# Tuning a minibinder against a bacterial carboxymuconolactone decarboxylase family protein

The target is a bacterial protein of the carboxymuconolactone decarboxylase family.

Target sequence: MTPDELLEHGIRTRREVLGIDLPPPAAGTEAFFNAYADSVLRWCWGEVWNRPGLDRRSRSVATLAILVTLGKQEELRLHVQAALRNGLSAEEIREVVLHSTVYAGVPAGGSAFQTVLATLKDLGELSKEAS

Starting binder sequence: SLYARLSPEDKEHVRRFLRKLVEIGEAVERGLTYEEIRRRYPEIMVAFRYYFPDLEGLSPEEALLAWRERARSYAARNGIDLN

Here is the predicted structure of the unmutated complex.
Amino acid sequence: MTPDELLEHGIRTRREVLGIDLPPPAAGTEAFFNAYADSVLRWCWGEVWNRPGLDRRSRSVATLAILVTLGKQEELRLHVQAALRNGLSAEEIREVVLHSTVYAGVPAGGSAFQTVLATLKDLGELSKEAS
Amino acid sequence: SLYARLSPEDKEHVRRFLRKLVEIGEAVERGLTYEEIRRRYPEIMVAFRYYFPDLEGLSPEEALLAWRERARSYAARNGIDLN
């Protein structure tokens, strides 16, 4: 795959997984931003997310667990949306956070739980009990 | 530019996204609250803080207006028609 084909593949994959497009960089910052974005689009999205050895659903589980552990709350919000798009239910996302808490610790898990809850509410994906 | 290297399909996705950013800014001008905007554009608003960490310190409405201006500037620089 040529570098340009990999870039196009990466842009498409990122859109499919995240459901959003790249932000427009501020005037005067495009060269700096695009150098980083080009690398991430080609390698992260074009190659790694498209490798056949692990499906997108499972990649989202792993990504959620890493972001919980690292305390990256804004990235976690983004990847809750991605996980739903990749086939996880809101209940399964809760279970990933609970499991991650065992290994990352209660403070990290508690913070992540609040972020996940808020994100699911914002997306209208928080189930109500049967009426 | 990265935009210039995109396929026609990807360019159209960019155009549609920039239009949504402008629409959100116009909704702010019409007096819609941040909460009303979150309900109407949930996927974009989930990513809001991730996309614009450099707008820290602005009110939510001020940040959305700045987001619109960034979209307009980008469109102008790349010859993208947002109408």
């Amino acid at each position: 795959m040529t570098p340009d084909e990999l870039l196009e593949h990466g842009i498409r994959t990122r859109r499919e997984v995240l459901g959003i497009d790249l932000p427009p960089p501020a005037a005067g910052t495009e060269a700096f931003f695009n150098a980083y974005a080009d690398s991430v689009l080609r390698w992260c999205w074009g190659e790694v997310w498209n490798r056949p050895g692990l499906d997108r659903r499972s990649r989202s589980v792993a990504t959620l667990a890493i972001l919980v552990t690292l305390g990256k709350q804004e990235e976690l919000r983004l990847h809750v949306q991605a996980a739903l798009r990749n086939g996880l239910s809101a209940e399964e996302i809760r279970e990933v956070v609970l499991h991650s808490t065992v290994y990352a610790g209660v403070p990290a898990g508690g913070s992540a739980f609040q972020t996940v809850l808020a994100t699911l509410k914002d997306l209208g994906e928080l189930s109500k009990e049967a009426s | 530019s990265l935009y210039a290297r995109l396929s026609p399909e990807d360019k159209e996705h960019v155009r549609r996204f920039l239009r949504k950013l402008v629409e959100i800014g116009e909704a702010v001008e019409r007096g819609l609250t941040y909460e009303e905007i979150r309900r109407r554009y949930p996927e974009i608003m989930v990513a809001f803080r991730y996309y614009f960490p450099d707008l820290e310190g602005l009110s939510p409405e001020e940040a959305l207006l700045a987001w619109r201006e960034r979209a307009r500037s980008y469109a102008a620089r790349n010859g993208i028609d947002l109408n």

All structures and outcomes here are computed predictions, untested by experiment.

## Step 1: Leu2 to Asn, Phe52 to Thr

The starting binder is our first incumbent, the design to beat. Its Leu2, in the opening loop, rests on target Leu7, while Phe52 in helix 3 grazes target Pro23 and Pro24. Does mutating them to Asn and Thr strengthen binding?

Result: No, predicted binding stays about the same, so the incumbent remains.

Asn2 hydrogen-bonds to target Asp38, Thr52 makes no lasting contact, and binder Arg49 loses its salt bridge to target Glu74. Gains and losses may cancel.

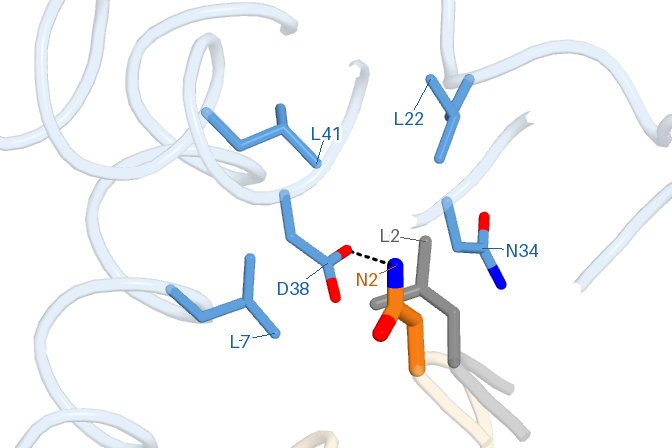
Leu2 to Asn near target Leu7 and Asp38, with the old side chain gray, the new one orange and target residues blue. Here and below, any dashes link polar atoms that lie close in one sampled model; the text follows the consensus of the predictions, so the two can differ.

## Step 2: Glu43 to Arg

Binder Glu43, in helix 3, lies against target Gln81. After this charge reversal, does the binder hold the target more or less avidly?

Result: Less avidly, the model suggests, and the mutation is dropped.

Arg43 still touches Gln81, but other contacts disappear, including binder Pro42 with target Leu123 and binder Arg49 with target Glu74. Arginine may seat helix 3 less well in this particular design.

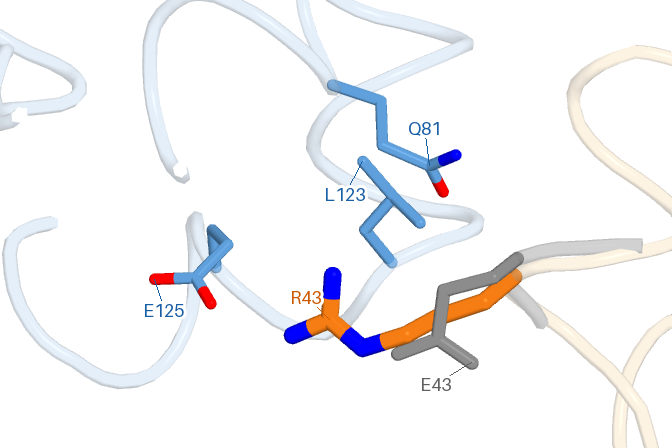
Glu43 to Arg, with target Gln81, Leu123 and Glu125.

## Step 3: Leu2 to Phe, Leu21 to Met

Binder Leu2 touches target Leu7, and Leu21 in helix 1 touches target Pro24. Is a variant with Phe and Met here predicted to strengthen or weaken binding?

Result: Neither; predicted binding is about level, and both leucines stay.

Phe2 spreads across target Leu7, Leu22, Asn34 and Leu41, while Met21 keeps the proline contact. The bridge from binder Arg49 is again lost. Touching more of the target does not guarantee a gain.

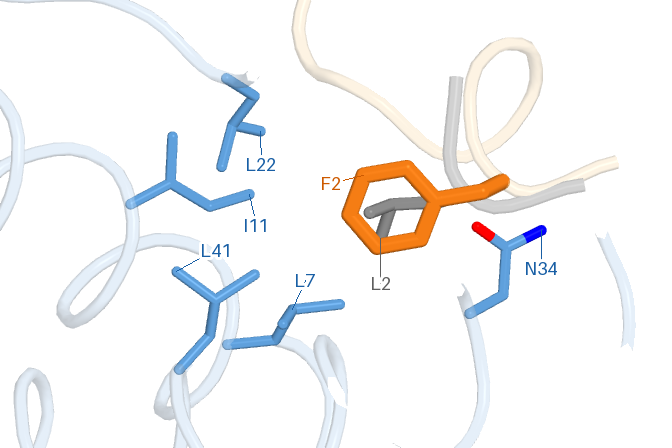
Leu2 to Phe among target Leu7, Leu22, Asn34 and Leu41.

## Step 4: Lys11 to Arg, Tyr50 to Glu

Binder Lys11, in helix 1, has no regular partner on the target. Tyr50, in helix 3, leans on target Glu75 and Leu78. Does the variant with Arg11 and Glu50 represent an improvement?

Result: No; computed binding is neither better nor worse, and the incumbent stands.

Arg11 also finds no partner, and Glu50 retains only Glu75. Replacing a ring with an acid beside another acid might seem costly, and the contacts do not explain the tolerance.

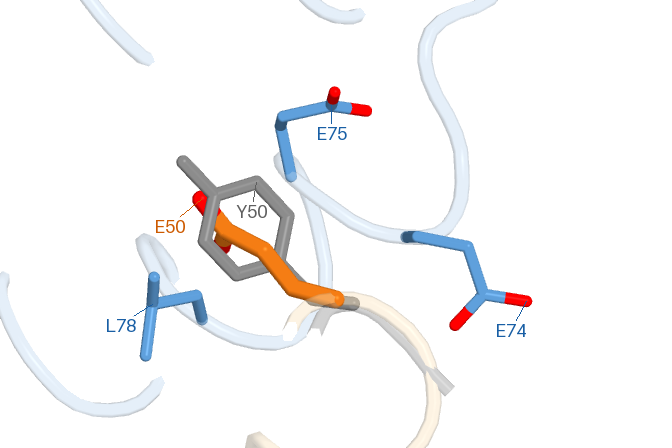
Tyr50 to Glu beside target Glu74, Glu75 and Leu78.

## Step 5: Leu2 to Ile

This mutation moves the branch in the side chain of binder Leu2, which sits on target Leu7. Would the variant be a stronger or a weaker candidate?

Result: Stronger, by prediction. It becomes the incumbent.

Ile2 keeps Leu7 and adds target Asn34, Ala37 and Leu41. Elsewhere, binder Glu43 gains a salt bridge to target Arg85. Since the variant with Phe2 brought no gain, shape probably matters as well as hydrophobicity on this largely nonpolar patch.

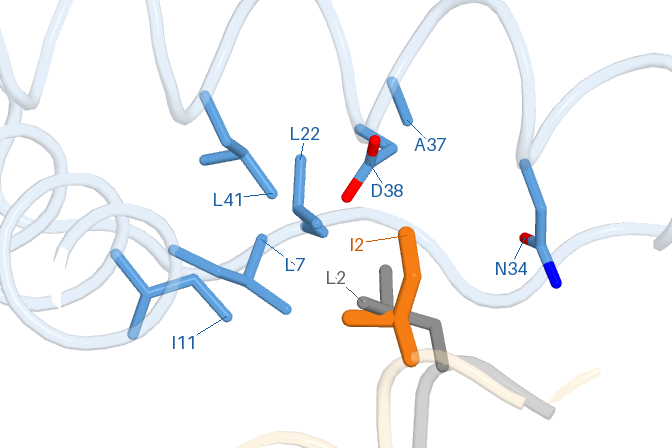
Leu2 to Ile, with target Leu7, Asn34, Ala37 and Leu41.

## Step 6: Leu6 to Ala, Leu18 to Lys

Binder Leu6, in the opening loop, covers target Ile11, and Leu18 in helix 1 meets target Pro24. Does switching to Ala and Lys strengthen binding?

Result: No, predicted binding gets much weaker. Both mutations are discarded.

Ala6 only brushes target Glu8, and Lys18 has no stable contact. Binder Arg5 also loses its bridge to target Asp38. Giving up nonpolar packing is the likely cost, though either mutation could be responsible.

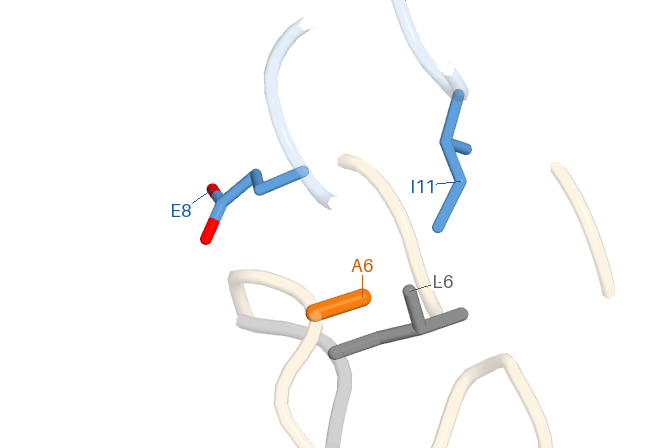
Leu6 to Ala near target Glu8 and Ile11.

## Step 7: Ala47 to Arg

Binder Ala47, in helix 3, lightly touches target Ile20 and Leu78. With Arg in its place, does the binder bind more or less avidly?

Result: Far less avidly, the prediction suggests, so alanine stays.

The model cannot place this variant confidently, leaving no trustworthy contacts to read. A long, charged side chain plausibly fits badly in a small space between hydrophobic residues.

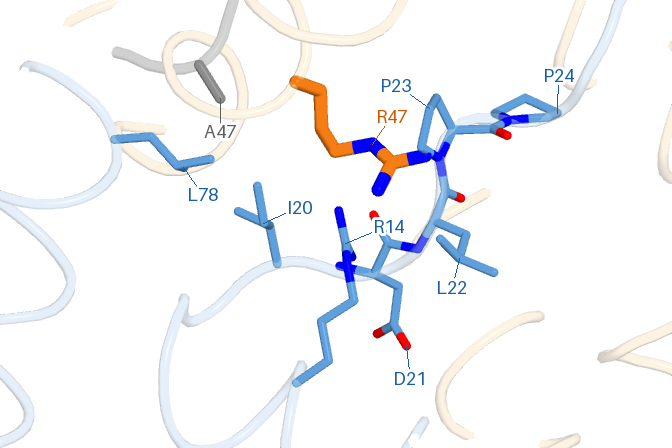
Ala47 to Arg, laid onto the earlier design's pose, with target Ile20, Pro23 and Leu78.

## Step 8: Asp10 to Leu, Ala71 to Glu

Binder Asp10, in helix 1, forms salt bridges with target Arg12 and Arg15 but lies near the like charge of target Glu8. Ala71, in helix 4, skims target Pro24. Are Leu10 and Glu71 together predicted to strengthen or weaken binding?

Result: They are predicted to weaken it greatly, and neither is kept.

Leu10 lies against target Glu8, Ile11 and Arg12, while Glu71 engages nothing consistently. Leucine cannot hydrogen-bond through its side chain, which may suit this charged surface poorly, but Glu71 could also be to blame.

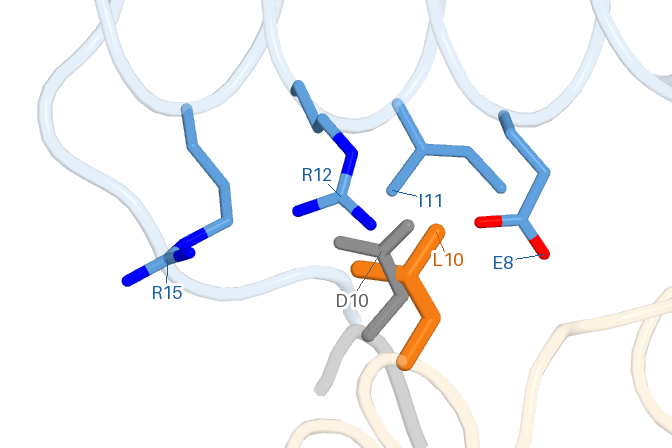
Asp10 to Leu among target Glu8, Ile11, Arg12 and Arg15.

## Step 9: Glu43 to Arg, Arg70 to Asn

In the incumbent, Glu43 touches target Gln81 and pairs with target Arg85, while Arg70 in helix 4 contacts target Ala26. Is the variant with Arg43 and Asn70 an improvement?

Result: No; modelled binding is no better and no worse. The incumbent is unchanged.

Arg43 makes a backbone hydrogen bond to Gln81 but brings positive charge near Arg85. Asn70 lies along target Pro24, Pro25 and Ala26. Arg43 alone was unfavorable in step 2, so Asn70 or the inherited Ile2 may compensate.

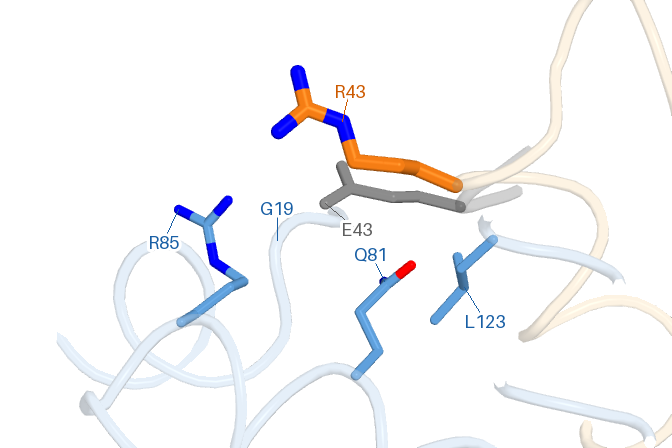
Glu43 to Arg beside target Gln81 and Arg85.

## Step 10: Asp10 to Ser, Arg49 to Asp

Binder Asp10 pairs with target Arg12 and Arg15, close to target Glu8. Arg49, in helix 3, pairs with target Glu74. Would Ser10 and Asp49 make a stronger or a weaker candidate?

Result: Stronger, the model indicates. Both join the incumbent.

Ser10 hydrogen-bonds to Glu8 and Arg15, Asp49 hardly reaches Glu74, and the binder's opening loop packs more extensively on the target. A neutral hydroxyl may suit a spot flanked by both charges, although the credit belongs to the pair of mutations.

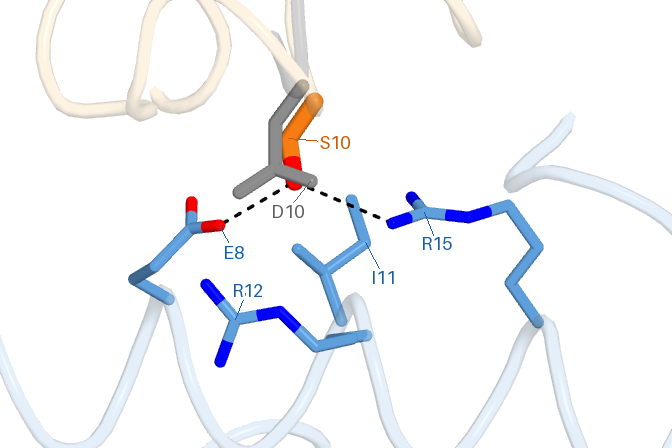
Asp10 to Ser, with target Glu8, Arg12 and Arg15.

## Step 11: Arg38 to Leu

Binder Arg38, in helix 2, forms a salt bridge with target Asp122. Does leucine here strengthen binding?

Result: No, binding is computed to be far weaker, and the mutation is rejected.

Leu38 makes no sustained contact. Distant contacts change too, with binder Ser10 losing its hydrogen bond to target Arg15. The positive charge probably helps hold the whole binder in position.

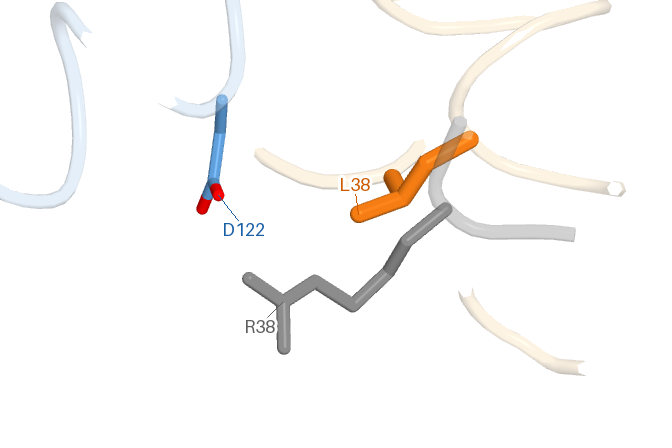
Arg38 to Leu opposite target Asp122.

## Step 12: Ile2 to Arg, Phe17 to Trp

Binder Ile2 nestles against target Leu7, Asn34, Ala37, Asp38 and Leu41. Phe17, in helix 1, rests on target Ile20 and Asp21. After mutation to Arg and Trp, is binding more or less avid?

Result: Less avid, according to the prediction. The incumbent carries on.

Arg2 bonds to Asn34 and Asp38 but leaves Ala37 and Leu41. Trp17 adds a hydrogen bond to the backbone of target Leu22, while binder Arg5 and Leu6 come off target Leu7. The new polar bonds may not repay the lost packing.

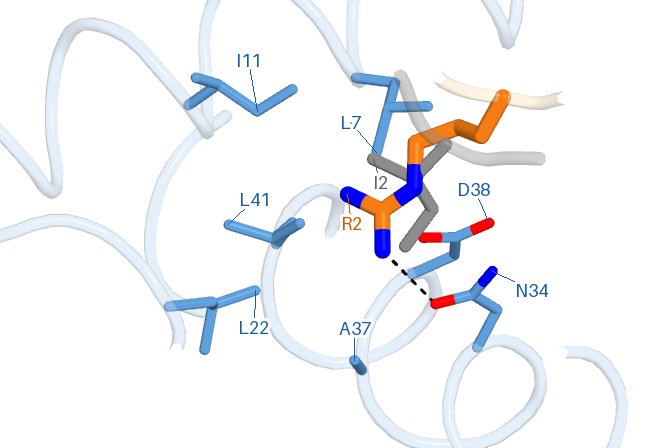
Ile2 to Arg, with target Leu7, Asn34, Asp38 and Leu41.

## Step 13: Val46 to Tyr, Arg70 to Phe

Binder Val46, in helix 3, fits against target Arg77, Thr119 and Leu123. Arg70 runs along target Pro24, Pro25 and Ala26. Are Tyr46 and Phe70 predicted to strengthen or weaken binding?

Result: They are predicted to weaken it, so both are set aside.

The binder shifts on the target. Tyr46 now meets target Gln81 and Leu123, and Phe70 meets target Pro23. One or both rings may be too bulky for the earlier fit.

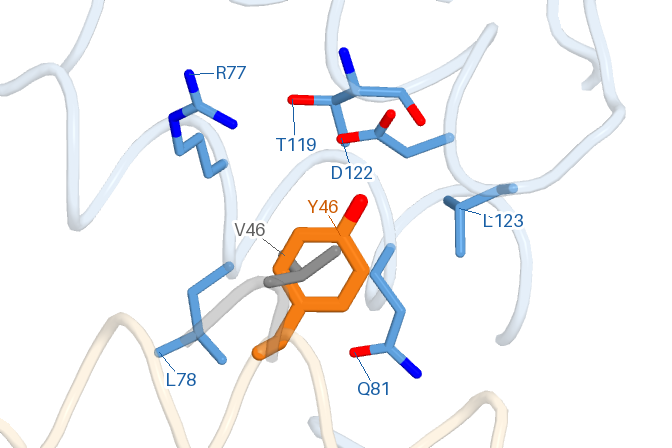
Val46 to Tyr among target Arg77, Gln81, Thr119 and Leu123.

## Step 14: Arg5 to Tyr, Met45 to Trp

Binder Arg5, in the opening loop, touches target Leu7 and forms salt bridges with target Asp4 and Asp38, though it is near target Arg42. Met45, in helix 3, has no persistent target contact. Do Tyr5 and Trp45 improve the design?

Result: No, they bring a large predicted regression and are dropped.

No reliable bound arrangement emerges. Tyrosine cannot replace the salt bridges, a plausible cause, but tryptophan might also disturb the binder's own packing.

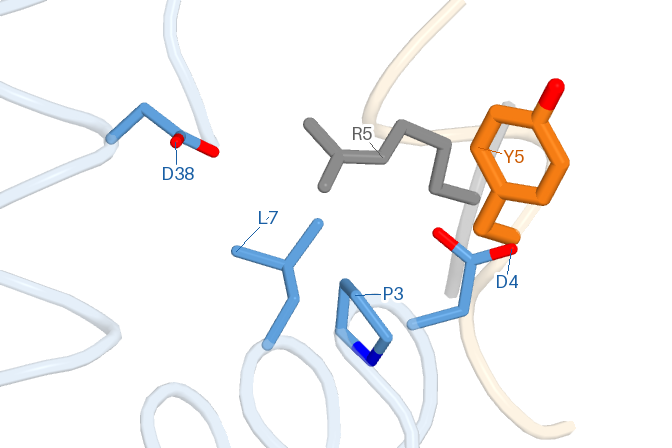
Arg5 to Tyr near target Asp4, Leu7 and Asp38.

## Step 15: Ala76 to Glu

Binder Ala76, in helix 4, makes no regular contact with the target. Would Glu here give a stronger or a weaker candidate?

Result: Neither; the prediction is essentially equivalent, so alanine remains.

Glu76 also stays clear of the target, which probably explains why the added charge matters little.

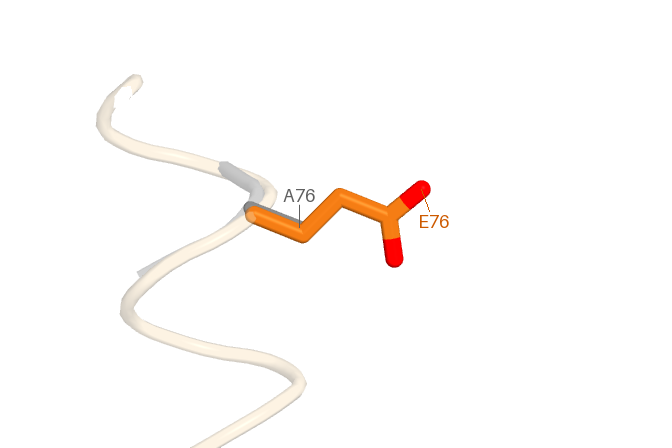
Ala76 to Glu, with no target residue close enough to draw.

## Step 16: Arg38 to Lys, Pro53 to Gly

Binder Arg38 pairs with target Asp122, while Pro53, in the loop after helix 3, has no steady partner. Do Lys38 and Gly53 strengthen binding?

Result: Yes, they strengthen predicted binding, and this variant becomes the incumbent.

Lys38 preserves the salt bridge and also packs against Asp122, while Gly53 stays off the target. Lysine may fit better, or glycine may relax the loop; this step cannot separate the two.

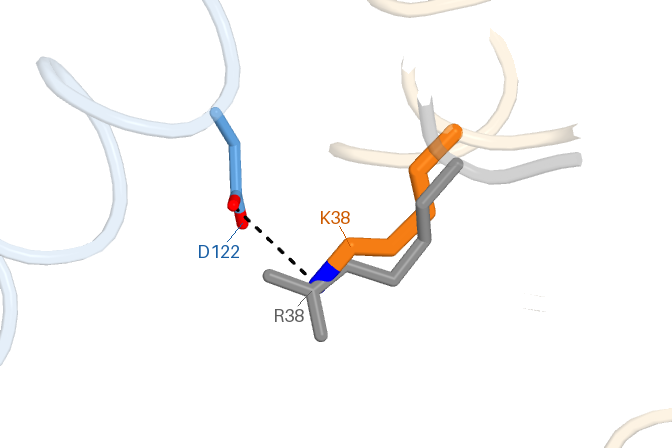
Arg38 to Lys beside target Asp122.

## What this target wants from a binder

The best design comes from step 16 and carries Ile2, Ser10, Lys38, Asp49 and Gly53. Its predicted binding is far better than the starting binder's, and its interface is modelled with confidence.

Final binder sequence: SIYARLSPESKEHVRRFLRKLVEIGEAVERGLTYEEIKRRYPEIMVAFDYYFGDLEGLSPEEALLAWRERARSYAARNGIDLN

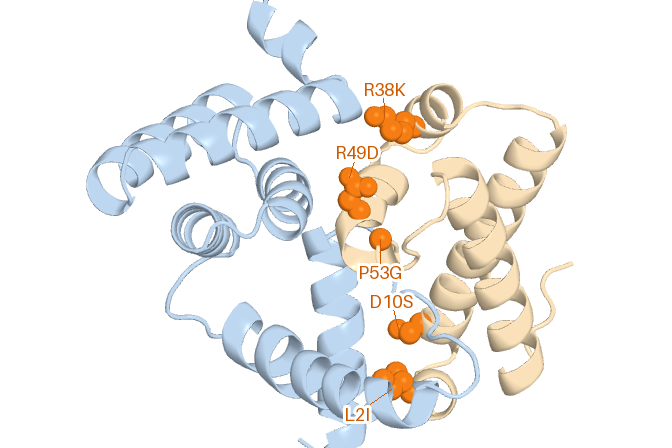
The final complex, with the target pale blue, the binder pale orange and side chains that differ from the start as orange spheres.

The clearest preferences, each backed by a single mutation, are at binder positions 2, 38 and 47. The predictions favor isoleucine at 2 against target Leu7, Ala37 and Leu41, a positive charge at 38 for target Asp122, and a small residue at 47.

Paired mutations give less certain support to a positive Arg5 between target Asp4 and Asp38, a small polar Ser10 between target Glu8 and Arg15, and a compact Val46 against target Thr119 and Leu123. They also favor nonpolar Leu6 and Leu18, on target Ile11 and Pro24 respectively.

In the final model, binder Glu43 and Asp49 pair with target Arg85 and Arg77, respectively. Binder Tyr51, Trp67 and Tyr74 line the target's loop from Pro23 to Pro25, though these aromatic residues were never varied.

The predictions argue against crowding helix 3 at positions 46 and 47, removing the positive charges at 5 and 38, or trading the binder's nonpolar packing for charged side chains.